The site on this Clp R domain-containing protein from Chloroflexota poses a mixed chemical problem. A loop rich in nonpolar side chains runs into a helix bearing acidic, basic and aromatic groups, so a helical binder must cover hydrophobic surface while accommodating charges and exposed backbone. All structures and binding effects described here are computed predictions, not measurements.

Target sequence: MMEQVNLLPMTPEAEAAMRFAYQEAVRLHHQELGTKHMLLGLMAVRESAAGKVLYRLGLELEPTRRMEKRLKHTDELKEPVKPKLNQPARTLLETAVKEAQEAGQQQIGTGHLLLALTKVENGVALDTLRHFEITPEQVQVYRQELLFGGG

Starting binder, a 78-residue minibinder: MKKEELIKKIEELLKLIEGVFSLYLVFSDILEEILEKVKSDDVSDEELKELYEKVESYSKQIEPIAKFYEEQMKKEMN

Computed backbone of the complex, before any changes:
Amino acid sequence: MMEQVNLLPMTPEAEAAMRFAYQEAVRLHHQELGTKHMLLGLMAVRESAAGKVLYRLGLELEPTRRMEKRLKHTDELKEPVKPKLNQPARTLLETAVKEAQEAGQQQIGTGHLLLALTKVENGVALDTLRHFEITPEQVQVYRQELLFGGG
Amino acid sequence: MKKEELIKKIEELLKLIEGVFSLYLVFSDILEEILEKVKSDDVSDEELKELYEKVESYSKQIEPIAKFYEEQMKKEMN
Repeated sequence: MMEQVNLLPMTPEAEAAMRFAYQEAVRLHHQELGTKHMLLGLMAVRESAAGKVLYRLGLELEPTRRMEKRLKHTDELKEPVKPKLNQPARTLLETAVKEAQEAGQQQIGTGHLLLALTKVENGVALDTLRHFEITPEQVQVYRQELLFGGG
Repeated sequence: MKKEELIKKIEELLKLIEGVFSLYLVFSDILEEILEKVKSDDVSDEELKELYEKVESYSKQIEPIAKFYEEQMKKEMN
């Protein structure tokens, strides 16, 4: 079966969020880049639509980063890891494309990424939100700001 | 279709995605795995046909996005 990949260009802020997510997975020595890293990336771009909403909901980058455990690599990991997107993270990106298309937009912004993140039911990022008592419904209250607030 | 032509196409795509992090993140592993398989001594003509179709599909997504970013960079420089 041919693997389908569907992507749109990202805004500079969404690119920065994805780069931060990758760097976090590398720092933590995780072989996979998942939705939890993508959430950290969105929080890191504070001036974007998603960054502002997450901050308003009470998420702060440093406490959330401390929830993530560095994997032990006592002797078998002598090289930097090169994390690859896991399936929930790929589903998140596909969902973000749908969010942008349904809103008539030509780029994936941080807002589309955050809205998509709340819809990926098997994504570990939802556990992070729950830990801070944030529900997907609370994020969805900000839908218009996330779609049209820039970044 | 020839193995060498497919290798050249994949290498061109790998170069394009290096300039755009989101493309690199989504496509680098996939393209590298395909490149490795195309280069193997035991790849069949039927496998090459399937791999060519995958690469064509990815190219249709990668090239317009890479062009979008290239055009955005020119506007910012000027």

The binder meets the target through its helices 2 and 3. Each step alters the reference, meaning the best design so far, which is initially the starting binder. Residues belong to the binder unless marked as the target's.

## Step 1: L25A and I65R

The binder with L25A and I65R is predicted to bind less avidly than the reference. L25, in helix 2, packs against target Y22, L33 and L85, whereas alanine only grazes the surface. I65, in helix 3, rests on target L7, L8 and P9, where arginine finds no stable contact. The binder shifts position, plausibly because both hydrophobic supports are gone.

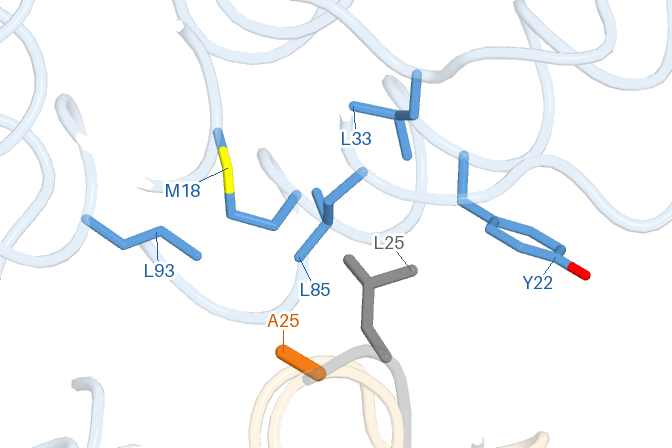
L25A near target Y22, L33 and L85, with the old side chain gray, the new one orange and target residues blue, as in all close-ups. The close-ups each come from a single predicted structure, whose polar contacts are dashed; a bond that most other predictions lack is treated as absent in the text.

## Step 2: Y24M and K54F

The Y24M and K54F pair is predicted to be neutral for affinity. Y24 only brushes target Y22, and methionine loses even that. F54 packs on target M2 and E3, where lysine had no lasting contact, but this brings no net gain.

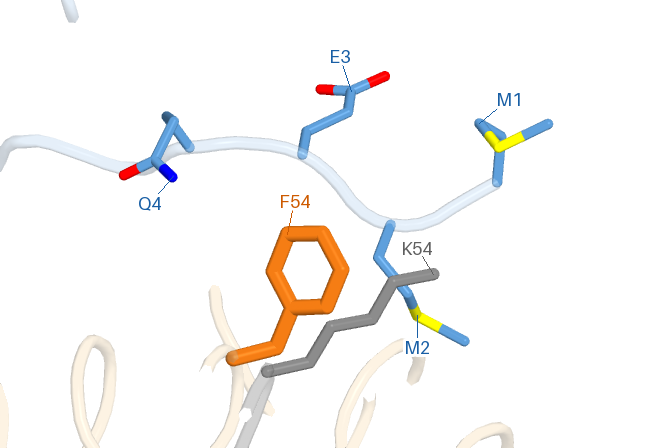
K54F beside target M1, M2, E3 and Q4.

## Step 3: F68L and Y69N

With F68L and Y69N in helix 3, the binder is expected to associate about as readily as the reference. Leucine keeps the contact of F68 with target P9 but not Q107. Asparagine gives up the packing of Y69 and its hydrogen bonds to target E15 and the target M10 backbone. Both rings appear dispensable.

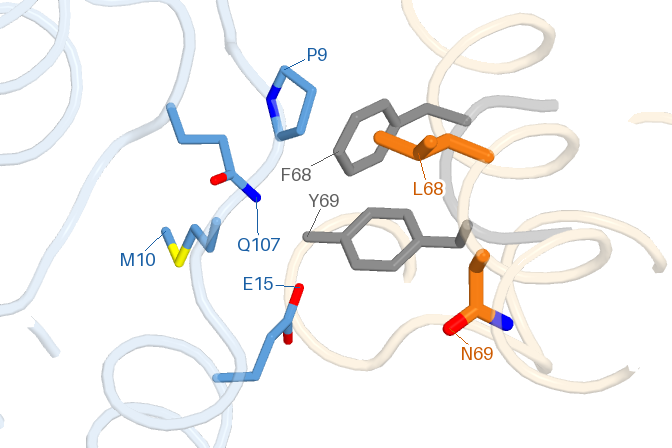
Y69N and F68L near target P9, M10, E15 and Q107.

## Step 4: L23K and I65T

If L23K and I65T were made, predicted binding would be severely compromised. No reliable bound arrangement emerges, so new contacts cannot be described. L23 lies at the edge of target L7, and I65 covers target L7 to P9. Adding charge and polarity beside this nonpolar stretch may be the cause.

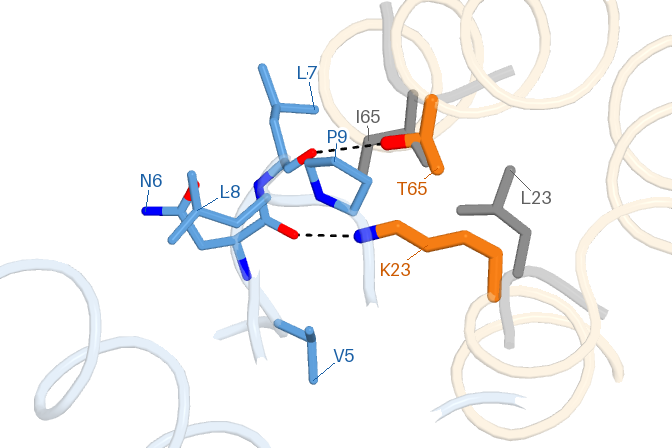
I65T and L23K with target residues V5 to P9.

## Step 5: F68V and Y69S

Consider F68V with Y69S. Predicted affinity is essentially neither raised nor lowered. Valine still reaches target P9, serine lets go of the target, and D29 gains a salt bridge to target K84. Smaller side chains again suffice, but the starting binder remains the reference.

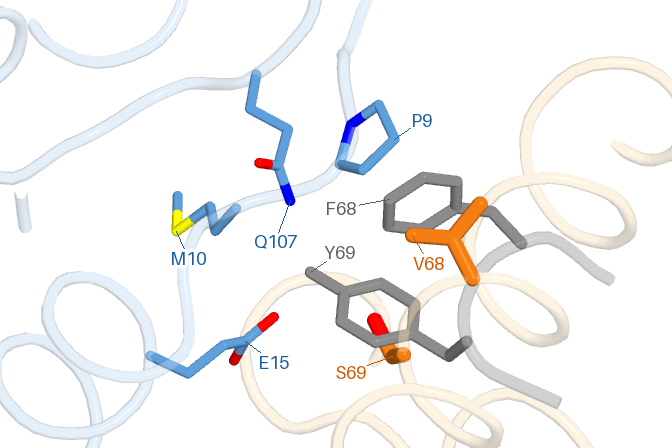
Y69S and F68V near target P9, M10, E15 and Q107.

## Step 6: F21I, F68V and Q72N

The binder with F21I, F68V and Q72N is predicted to bind more avidly, and becomes the reference. I21 retains the packing of F21 on target M18, R19 and Y22, and adds packing and a backbone hydrogen bond with target E15. V68 stays on target P9, and N72 reaches target P12, where glutamine had no steady partner. Y24 settles on target Y22 and the D29 salt bridge forms, while V26 and Y69 lose hydrogen bonds. The smaller side chains may allow closer seating.

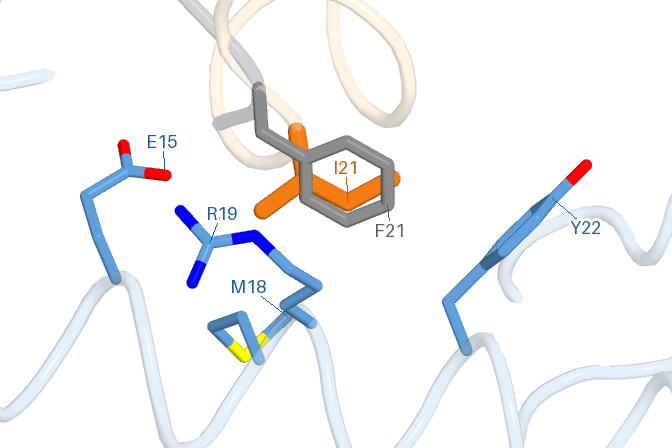
F21I against target E15, M18, R19 and Y22.

## Step 7: D29A, L51V and Q61V

Together, D29A, L51V and Q61V are computed to be neutral for affinity. A29 loses the salt bridge to target K84, V61 cannot reproduce the hydrogen bonds of glutamine to the backbone of target V5 and L7, and position 51 stays off the interface. The contacts do not explain why these losses cost so little.

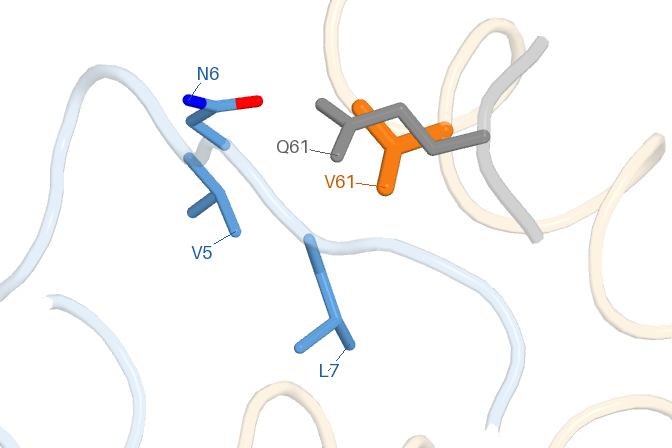
Q61V beside target V5, N6 and L7.

## Step 8: I21F and N72Q

With I21F and N72Q, the binder is expected to associate less readily than the reference. F21 lacks the contacts of isoleucine with target E15, Q72 only skims target P12 and Q107, and Y24 leaves target Y22. Since V68 remains, this reversal traces the gain in step 6 to position 21, position 72 or both.

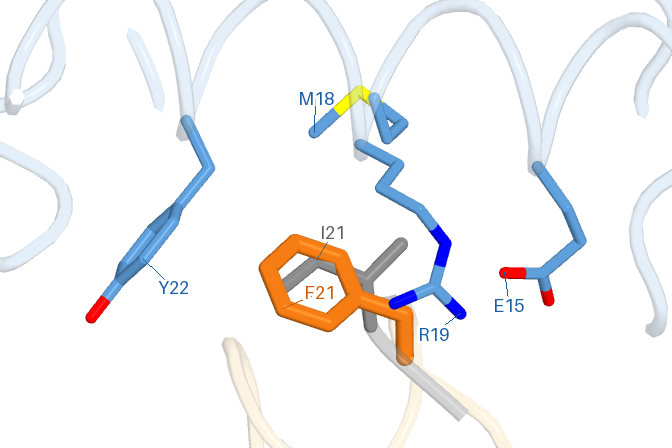
I21F against target E15, M18, R19 and Y22.

## Step 9: I34Y and K54R

If I34Y and K54R were made, predicted binding would be largely untouched. Neither residue at 34 holds the target, while arginine at 54 gains packing on target M2. As in step 2, reaching the target's N-terminus seems to add little.

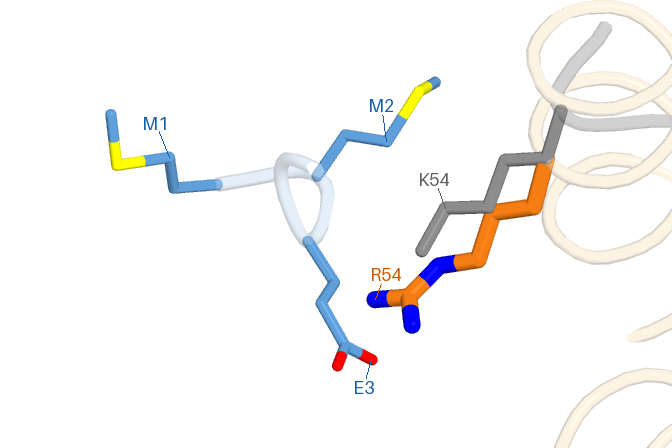
K54R beside target M1, M2 and E3.

## Step 10: S22K and I65F

Consider S22K with I65F. Predicted affinity is sharply lowered. S22 packs on target M10 and hydrogen-bonds to target E15. Lysine keeps the packing but bonds to the target L8 backbone instead, despite the opposite charge on the glutamate. F65 still covers target L7 to P9, yet the binder shifts and N72 leaves target P12. The larger side chains may not fit the original arrangement.

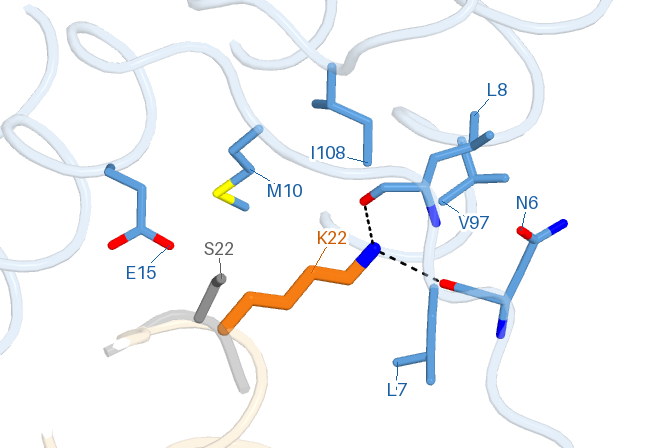
S22K among target residues including L8, M10 and E15.

## Step 11: P64H and Y69S

The binder with P64H and Y69S is predicted to bind more avidly, and becomes the reference. H64 packs on target P9, a contact that proline did not make, while S69 gives up the packing of tyrosine on target E15. N72 gains hydrogen bonds to target Q107 and the target M10 backbone, and E76 reaches target P12. Removing a proline and a bulky ring may let helix 3 settle along the target. Y69S brought no gain alongside F68V in step 5, but neither change is isolated here.

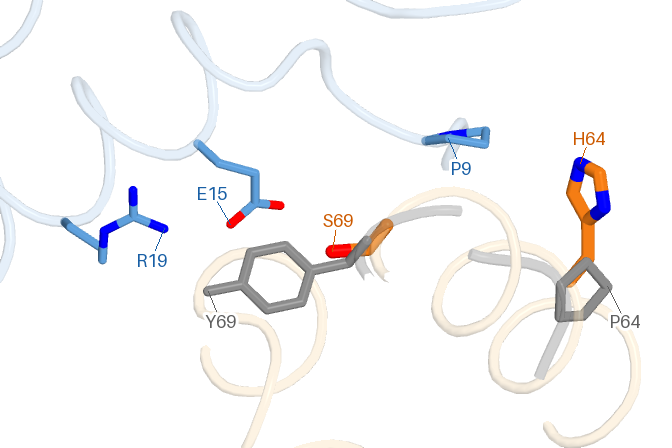
Y69S and P64H near target P9, E15 and R19.

## Step 12: L23M, Y24K and E76D

The combination of L23M, Y24K and E76D is predicted to be neutral for affinity. Position 23 remains marginal to target L7, while K24 and D76 loosen the packing on target Y22 and P12, respectively. New contacts elsewhere, including F27 on target L7 and V68 on target Q107, may compensate.

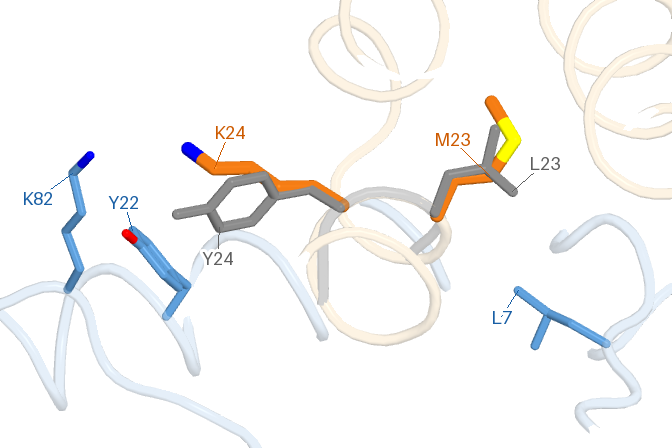
Y24K and L23M near target L7, Y22 and K82.

## Step 13: I21Y and S22K

With I21Y and S22K, the binder is expected to associate far less readily than the reference. No credible complex is obtained. Both original residues sit against target E15, and enlarging them probably crowds this region. S22K is shared with the large loss in step 10, which implicates it without proving it responsible.

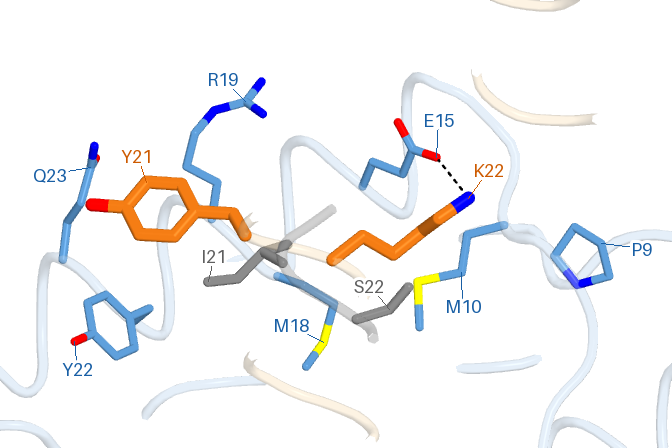
I21Y and S22K near target M10, E15, M18, R19 and Y22.

## Step 14: L25M, D29V and V68D

If L25M, D29V and V68D were made, predicted binding would be compromised. M25 trades target Y22 for target M18, and V29 touches target K84 without a salt bridge. D68 places a charge against nonpolar target P9, while N72 loses its hydrogen bonds and E76 leaves target P12. The salt bridge was expendable in step 7, so suspicion falls more on the other changes.

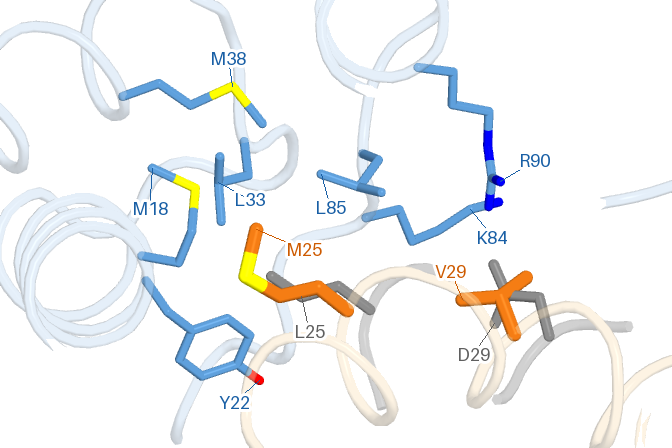
L25M and D29V near target M18, Y22, L33, K84 and L85.

## Step 15: I65V and E76A

Consider I65V with E76A. Computed affinity is about level with the reference. Valine loses target L7 but keeps target L8 and P9, apparently preserving enough hydrophobic cover. A76 gives up packing on target P12 but also removes a negative charge near target E13, effects that may cancel.

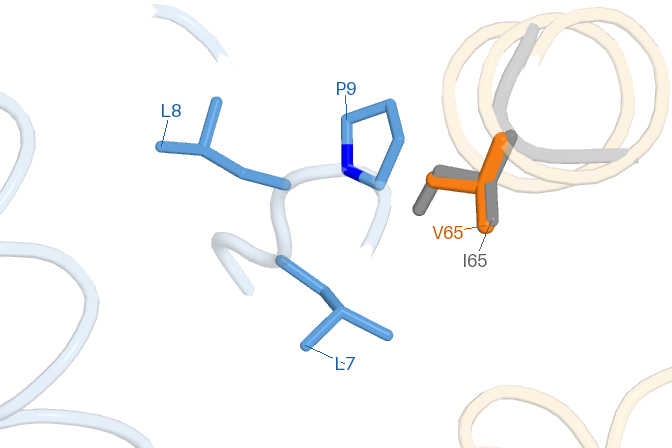
I65V against target L7, L8 and P9.

## Step 16: V20M and V26A

The binder with V20M and V26A is predicted to bind about as avidly as the reference. Loop position 20 remains peripheral to target E15. A26 loses the packing of valine on target L7, but its backbone and that of L25 hydrogen-bond to target R90. F27 packs on target L7, while N72 loses its bond to target M10. These exchanges seem to balance.

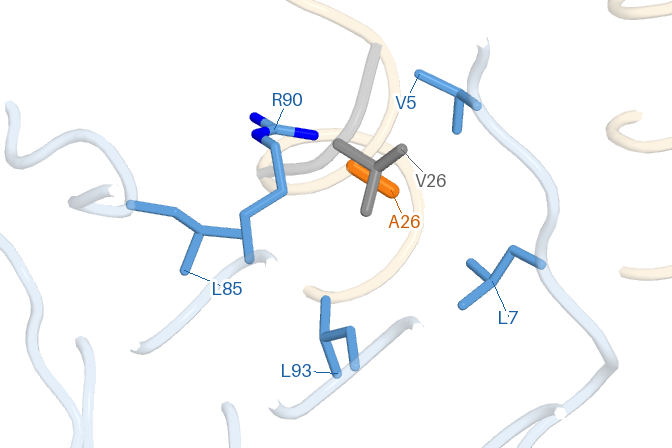
V26A near target V5, L7, L85, R90 and L93.

## Step 17: S57L and I65F

The S57L and I65F pair reduces predicted affinity. L57 gains packing on target Q4, and F65 touches the same residues as isoleucine. However, Q61 loses its hydrogen bond to the target L7 backbone and H64 leaves target P9, suggesting that the added bulk pushes helix 3 off the loop.

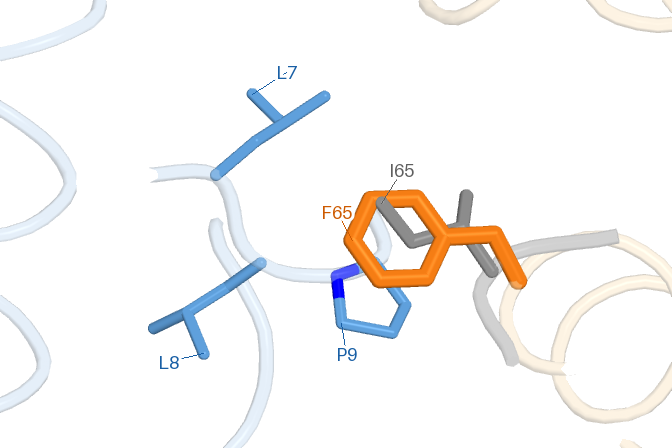
I65F against target L7, L8 and P9.

## The final design

The best design overall is that of step 11, carrying F21I, P64H, F68V, Y69S and Q72N. It is predicted to bind far better than the starting binder, with a confidently modelled interface.

Final sequence: MKKEELIKKIEELLKLIEGVISLYLVFSDILEEILEKVKSDDVSDEELKELYEKVESYSKQIEHIAKVSEENMKKEMN

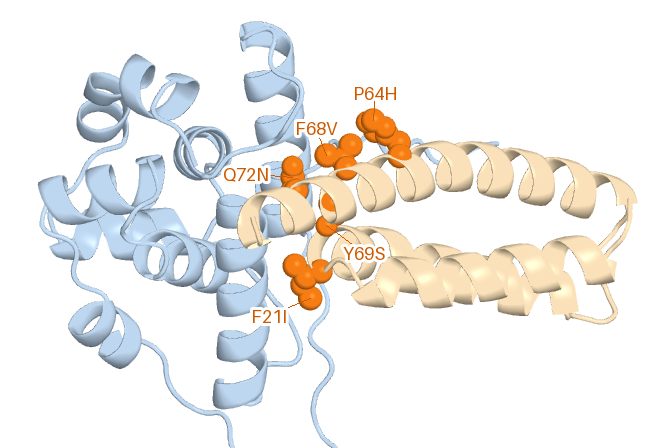
The final complex, with the target pale blue, the binder pale orange and side chains that differ from the start as orange spheres.

## What the target asks of a binder

On helix 2, the predictions favor isoleucine at 21 against target E15, M18, R19 and Y22, a small hydrogen-bonding serine at 22 beside target M10 and E15, and leucine at 25 against target Y22, L33 and L85.

On helix 3, they favor a branched aliphatic residue, isoleucine or valine, at 65 over the target's L7 to P9 stretch. Histidine at 64 and a nonpolar residue at 68 cover target P9. Position 69 can be small, and asparagine at 72 links target M10, P12 and Q107. Added contacts with the target's N-terminus bring no evident benefit, and the salt bridge from 29 appears optional.

Designs fare worse with aromatics at 21, lysine at 22, alanine or methionine at 25, polar, charged or aromatic residues at 65, and aspartate at 68. Each was tried alongside other changes, so individual blame remains an inference. Overall, the predictions favor compact side chains that fit closely over those that merely add bulk.